# Designing a nanobody against glutathione peroxidase

This site on a pancrustacean glutathione peroxidase mixes exposed hydrophobic side chains with acidic and basic ones. A binder has to cover the greasy part without cutting the neighboring charges off from water or a polar partner. Every structure and outcome here is a model's prediction, plausible but never measured.

Target: MCQAVCVLLAMTLVLQCCKGEDFYSHTIKDHNGNDVSLEQYRGKVTLVVNVASRCGYTEKTYRELKKLHDILSFGGFFSVLAFPCSQFGDQELSDMSEIIDFVTSEFDVEFPIFNKINVIGEHADPAFKRLIEESSVVPDWNFYKYLVDETGHTVKAWGTRTSIEEVFDDIQAAVDKAKGASKPDDSKNFASSTTDASKDEL

Starting nanobody: EVQLVESGGRLVRTGGSLRLSCAASGSISSINVIGWFRQAPGKEREVVALILIKEDEIWHADFVKGRFTISRDNAKNTVYLQMNSLKPEDTAVYYCAAKDGVEKKDYWGQGTQVTVSS

A model of the two together, with the target as the first chain:
Amino acid sequence: MCQAVCVLLAMTLVLQCCKGEDFYSHTIKDHNGNDVSLEQYRGKVTLVVNVASRCGYTEKTYRELKKLHDILSFGGFFSVLAFPCSQFGDQELSDMSEIIDFVTSEFDVEFPIFNKINVIGEHADPAFKRLIEESSVVPDWNFYKYLVDETGHTVKAWGTRTSIEEVFDDIQAAVDKAKGASKPDDSKNFASSTTDASKDEL
Amino acid sequence: EVQLVESGGRLVRTGGSLRLSCAASGSISSINVIGWFRQAPGKEREVVALILIKEDEIWHADFVKGRFTISRDNAKNTVYLQMNSLKPEDTAVYYCAAKDGVEKKDYWGQGTQVTVSS
């Protein structure tokens, strides 16, 4: 194999890796520690949030996220994705089962809660780090919100003090855009029929 | 299986009022969201108003606040949309929709046509 062909093949592989790297190209852990591919959210808009159970913002933000999810998840084009994190004030519970029990019983959360991660520093989760890199918004507290479009790219981000109510229209506009991008695909009409047993929105 | 049947759509004049009804039947005990969407010609289906059953809360889209009111009668398993101060831009097919929180499944009615004349 000549040297020029090997160099071309290596450069092609690097370009393919860079092109394919977006938030949805990552694999993360669910709350049971099982691998979950974020590719299942491609074509959907997601709001990605670092969360904690014992923060002053916890009750208000979880109730707003539950409402947002209930309103926008119709049709399968939207989900909230929550990532527990202890890095800000040590305000998350230690045990994932306690976290899940808390959010389910207190807020009736139906959107995915993933395994606890780091979001900043040397051990930051690669998927979450991608959100920070694209937005240039580094979380400095709990309940930062990252809006990821249907292509897996971070399009907006907001800090702790920005409420979901303030940004609802931005999120809805992204969802409407994602619906429009899928219009030529007849599989949506078929998949949304009453004969469709499930569409994974968690 | 959940079945949703809308009724009450008709022609009304600008400024008029109309009440839509949605009768829900079947396996409705696990429904956690129910309400109304609409689709005008050439537009995407859009949310109008919802009842968040577990939260015991109602939600109205901004474009209908002060004009439309969603309510329900649990004894009849029926959801209503009271539409007041109707405008020509409210002309659409109105769909009842429900979300099953257990099965993670959306259910849609057949739609009822509302036409608002000038």
């Amino acid at each position: 194999m000549c040297q020029a062909v090997c160099v071309l093949l290596a450069m092609t592989l690097v370009l393919q890796c860079c092109k394919g790297e977006d938030f949805y190209s990552h694999t993360i852990k669910d709350h049971n520690g099982n691998d979950v591919s974020l590719e299942q959210y491609r074509g959907k808009v997601t709001l990605v949030v670092n969360v904690a159970s014992r923060c002053g913002y916890t009750e208000k933000t979880y109730r707003e996220l539950k409402k947002l999810h209930d309103i926008l998840s119709f049709g399968g084009f939207f989900s909230v994705l929550a990532f527990p994190c202890s890095q800000f004030g040590d305000q998350e519970l230690s045990d994932m089962s306690e976290i899940i029990d808390f959010v389910t019983s207190e807020f009736d959360v139906e959107f995915p809660i993933f395994n606890k991660i780091n979001v900043i520093g040397e051990h930051a989760d690669p998927a979450f780090k991608r959100l920070i890199e694209e937005s240039s918004v580094v979380p400095d507290w709990n309940f930062y919100k990252y809006l990821v479009d249907e292509t897996g790219h971070t399009v907006k981000a907001w800090g702790t003090r920005t409420s979901i109510e303030e940004v609802f229209d931005d999120i809805q506009a992204a969802v409407d855009k994602a619906k429009g991008a899928s219009k030529p695909d007849d599989s949506k009409n078929f998949a949304s029929s009453t004969t469709d047993a499930s569409k994974d929105e968690l | 299986e959940v079945q949703l049947v809308e009724s009450g759509g008709r022609l009304v004049r600008t400024g008029g009022s109309l009440r839509l009804s949605c009768a829900a039947s079947g396996s409705i005990s696990s429904i956690n969201v129910i309400g109304w969407f609409r689709q005008a010609p050439g537009k995407e289906r859009e949310v109008v108003a919802l009842i968040l059953i577990k939260e015991d809360e109602i939600w109205h889209a901004d474009f209908v606040k002060g004009r439309f009111t969603i309510s329900r009668d649990n004894a009849k398993n029926t959801v209503y949309l009271q539409m007041n101060s109707l405008k020509p831009e409210d002309t659409a097919v109105y769909y009842c929709a429900a979300k099953d929180g257990v099965e993670k499944k959306d259910y849609w009615g057949q739609g009822t046509q509302v036409t608002v004349s000038s």

Numbering runs sequentially along each chain, and residues belong to the nanobody unless marked as the target's. At the start, V33, F37, L50, A97, K99, D106 and W108 surround target F74, while L50 and W59 cover target I71. Nearby, K54 and E57 form salt bridges with target D108 and K67, respectively. Each trial changes the template, meaning the best design so far.

Trial 1. K99→R and K104→R, both in CDR3, leave predicted binding about the same. R99 adds a hydrogen bond to target S73, and R104 bonds to the backbone of target E110. However, the nanobody shifts and L50 loses target F74, which may cancel the gains. Neither change is kept.

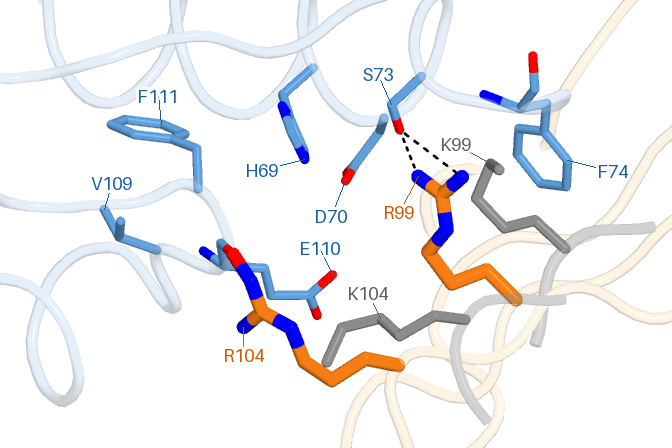
K99→R and K104→R near target S73, F74 and E110, with old side chains gray, new ones orange and target residues blue. In every panel, a dashed line is a polar contact in that particular model; the description keeps to bonds found in a majority of the models.

Trial 2. With W59→I in CDR2 and G101→R in CDR3, predicted binding is essentially unchanged. The smaller I59 holds target I71 but no longer reaches target F168, and R101 only grazes the surface. Possibly in compensation, D62 moves away from the like charge of target D169. The template stays.

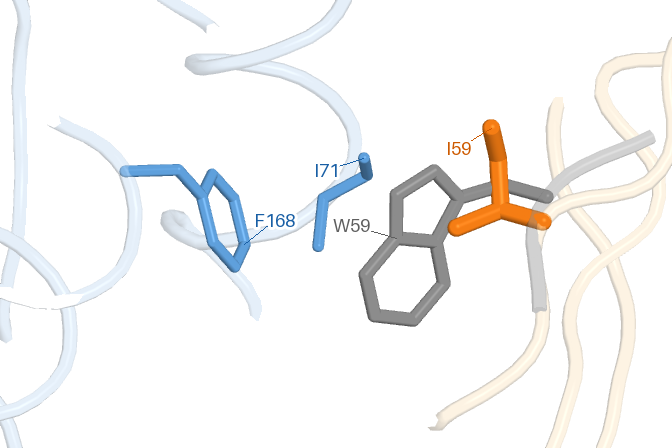
W59→I beside target I71 and F168.

Trial 3. L50→W in CDR2, with A98→L and K105→V in CDR3, makes predicted binding far weaker. In the template, L50 lies against target I71 and F74, while A98 and K105 contribute little contact. Tryptophan may be too bulky there, but the variant cannot be placed reliably, so the cause is uncertain. It is dropped.

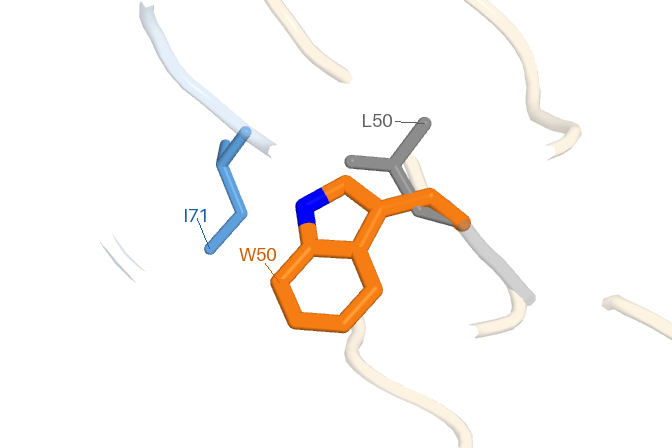
L50→W near target I71, with the old binder laid onto the new pose.

Trial 4. The CDR2 changes L50→V and E57→L give weaker predicted binding. The shorter valine keeps target I71 but loses target F74, and uncharged L57 gives up the salt bridge to target K67. Either loss could be responsible, and the template stands.

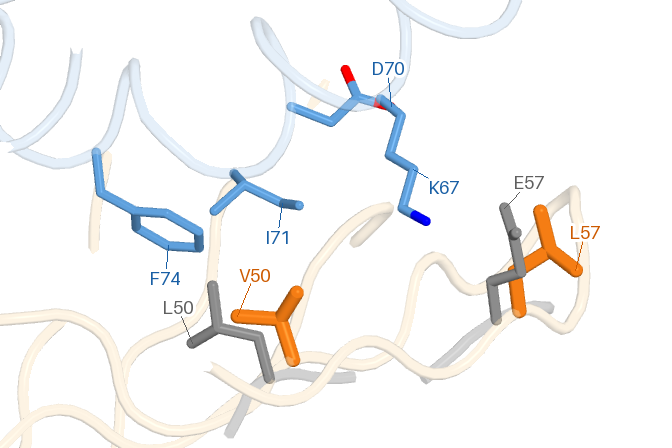
L50→V and E57→L with target K67, I71 and F74.

Trial 5. After A98→Y, K104→L and D106→P in CDR3, predicted binding is much weaker. Of the original residues, only D106 is well engaged, touching target F74 and hydrogen bonding to the backbone of target G75. Proline cannot offer that bond and might distort the loop, though no dependable pose emerges to check this. The changes are discarded.

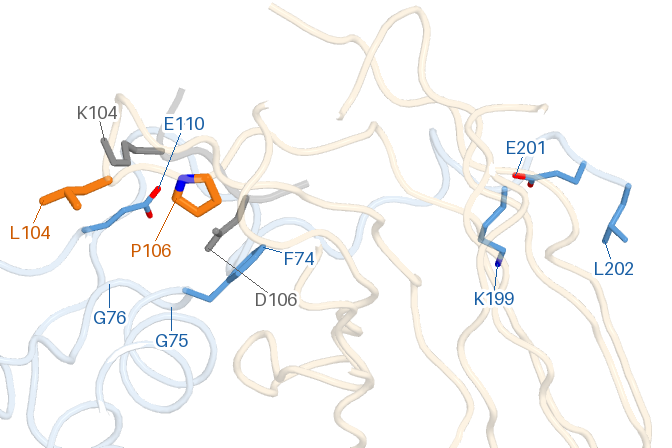
D106→P and K104→L with target F74, G75 and E110.

Trial 6. Combining L52→I in CDR2 with A97→F, E103→D and D106→N in CDR3 makes predicted binding far weaker. Little A97 sits directly against target F74, so a phenyl ring could crowd that space. L52 and D106 also touch the target, however, and the new arrangement is too uncertain to assign blame. Nothing carries forward.

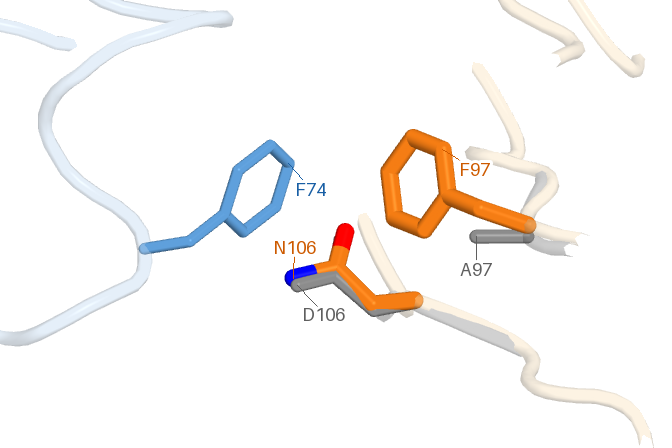
D106→N and A97→F near target F74, with the old binder laid onto the new pose.

Trial 7. K104→E and Y107→S in CDR3 make no real difference to predicted binding. K104 only brushes target E110, and Y107 and both replacements have no lasting contact. That probably explains why a charge reversal and a lost ring are tolerated. The template is retained.

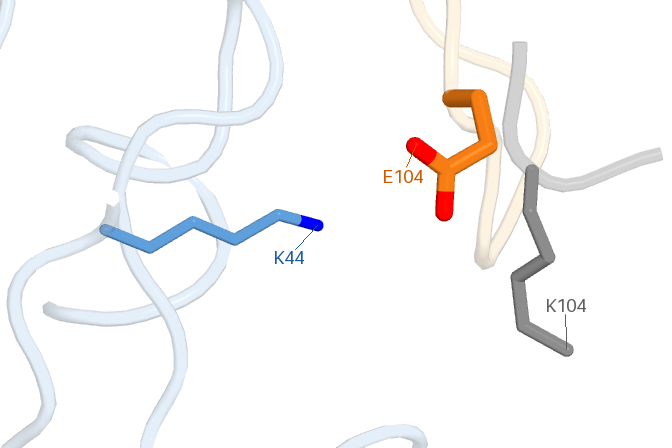
K104→E and target K44, with the old binder laid onto the new pose.

Trial 8. With L50→E, L52→K and E57→V in CDR2, predicted binding becomes much weaker. Charges replace the leucines that lie against target K67, I71 and F74, and the acid that pairs with target K67 disappears. The cost of burying charge is a plausible cause, though the model settles on no clear complex. The set is rejected.

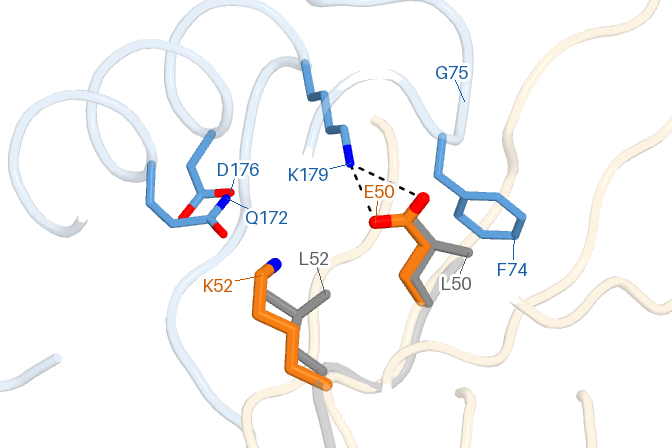
L50→E and L52→K with target F74, G75 and K179, the old binder laid onto the new pose.

Trial 9. L50→M in CDR2 and G101→T in CDR3 yield stronger predicted binding. Flexible, nonpolar methionine preserves contact with target I71 and F74, while threonine rests against target E110, which glycine hardly reaches. As the pose adjusts, framework V47 meets target I71 and the R45 backbone bonds to target K179, although N32 loses its bond to target E110. Either change could drive the gain, and both enter the template.

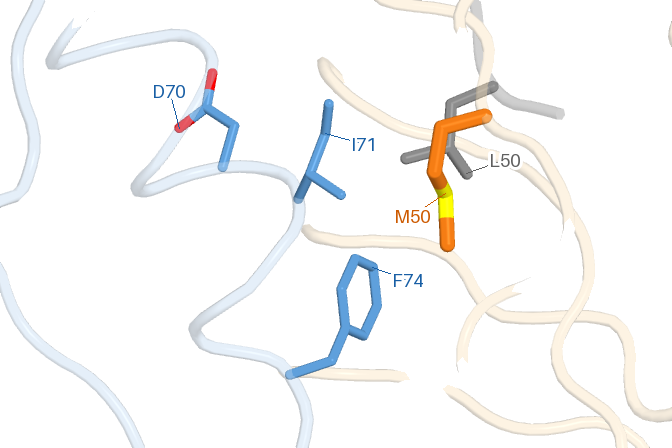
L50→M beside target D70, I71 and F74.

Trial 10. L52→F in CDR2, together with K104→R and D106→E in CDR3, makes predicted binding stronger. Where leucine touches only target K67, the ring also spreads over target D70 and I71. E106 preserves the contacts of D106, R104 finds no steady partner, and E55 is no longer close to the like charge of target D70. The ring's broader coverage is a likely contributor. This design becomes the template.

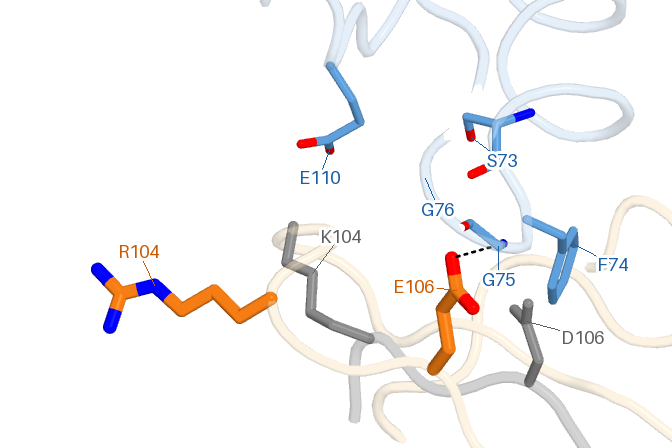
D106→E and K104→R with target F74, G75 and E110.

Trial 11. K99→I and E103→K in CDR3 leave predicted binding far weaker. In the current template, K99 lies along target S73 and F74 and hydrogen bonds to the serine. Isoleucine keeps only the contact with target F74. Position 103 has no stable contact either way, so losing target S73 is the likelier cause, though the charge reversal may matter too. Both changes are dropped.

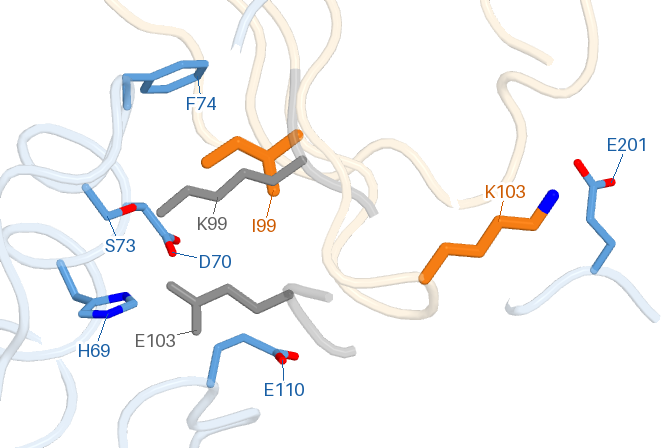
K99→I and E103→K with target S73, F74 and E110.

Trial 12. With V33→K in CDR1, M50→V in CDR2 and E106→H in CDR3, predicted binding is much weaker. Each original residue touches target F74, so the changes probably disrupt its enclosure from several sides. The new contacts cannot be modeled with confidence, and the template holds.

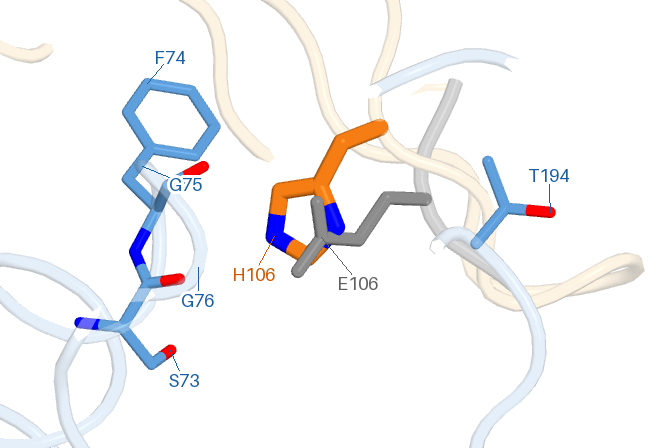
E106→H near target S73, F74 and G75.

Trial 13. F52→H in CDR2, plus K99→M and E103→N in CDR3, results in far weaker predicted binding. Histidine keeps target K67 and I71 but loses target D70. Methionine resembles lysine without its amine and, like isoleucine, lets go of target S73, while N103 stays unengaged. A new hydrogen bond from T101 to target E110 apparently cannot compensate. The changes are not kept.

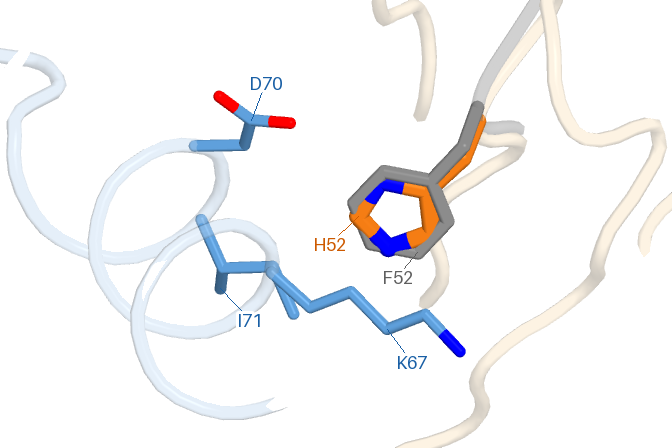
F52→H beside target K67, D70 and I71.

Trial 14. F52→L in CDR2, with K99→R and V102→K in CDR3, gives weaker predicted binding. Leucine withdraws from target D70 and I71, and E55 again sits near target D70. R99 still bonds to target S73, and position 102 has no steady contact before or after. Since R99 is tolerated in trial 1, the missing ring is the main suspect. The template keeps F52, K99 and V102.

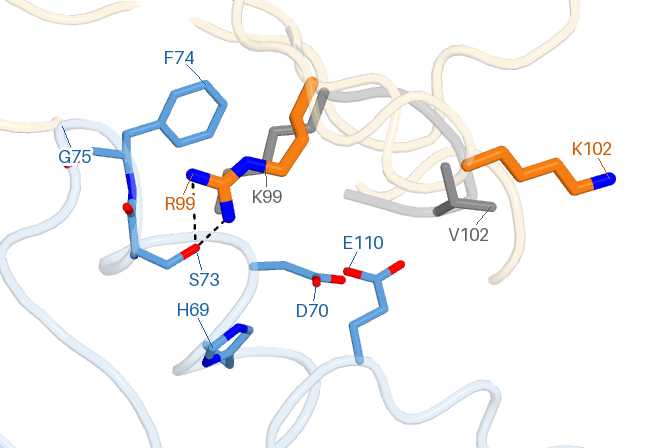
K99→R and V102→K with target S73, F74 and E110.

Trial 15. M50→L, K54→R and E55→L in CDR2, with T101→N in CDR3, produce stronger predicted binding. Whereas E55 only skims target K66, L55 nestles against target R63, K66, K67 and F107, and its backbone bonds to target R63. Lysine and arginine have long hydrocarbon stems, which may explain why leucine suits this charged patch. L50 keeps methionine's contacts, while R54 trades a salt bridge for packing against target D108, which N101 grazes and N32 now hydrogen bonds to. L55 looks the largest contributor but is not tested alone, and all four changes are kept.

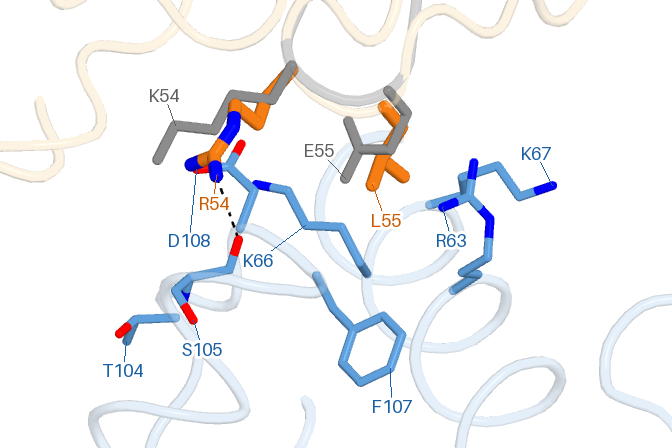
E55→L and K54→R with target R63, K66, K67, F107 and D108, the old binder laid onto the new pose.

The best design comes from trial 15, with predicted binding far stronger than at the start. It carries L52→F, K54→R, E55→L, G101→N, K104→R and D106→E, with position 50 back at leucine.

Final nanobody: EVQLVESGGRLVRTGGSLRLSCAASGSISSINVIGWFRQAPGKEREVVALIFIRLDEIWHADFVKGRFTISRDNAKNTVYLQMNSLKPEDTAVYYCAAKDNVERKEYWGQGTQVTVSS

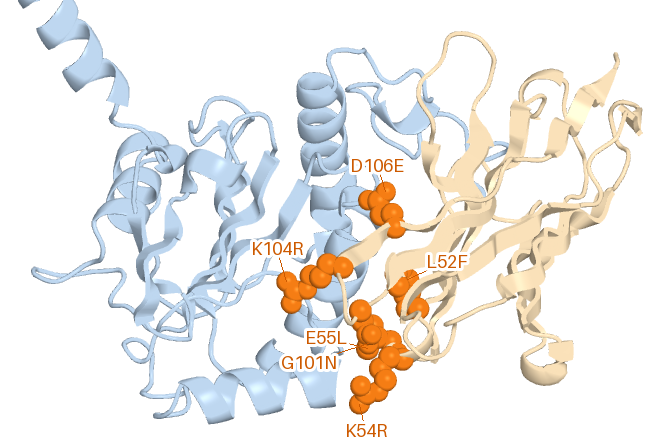
The final complex, with the target pale blue, the nanobody pale orange and side chains that differ from the start as orange spheres.

The predictions favor a snug, largely nonpolar enclosure for target F74, built from V33, F37, A97, W108 and leucine or methionine at 50. Along the adjoining helix, they favor phenylalanine at 52 and leucine at 55, with a hydrophobic residue at 59 covering target I71. The preferred polar anchors are an acid at 57 for target R63 and K67, a long hydrogen bond donor at 99 for target S73, and aspartate or glutamate at 106 for the backbone of target G75. Positions 104 and 107 appear tolerant.

The predictions disfavor short, very bulky or charged side chains at 50, added bulk or charge in the enclosure around target F74, and nonpolar replacements for the polar anchors. Because every trial combines changes, each of these preferences remains an inference.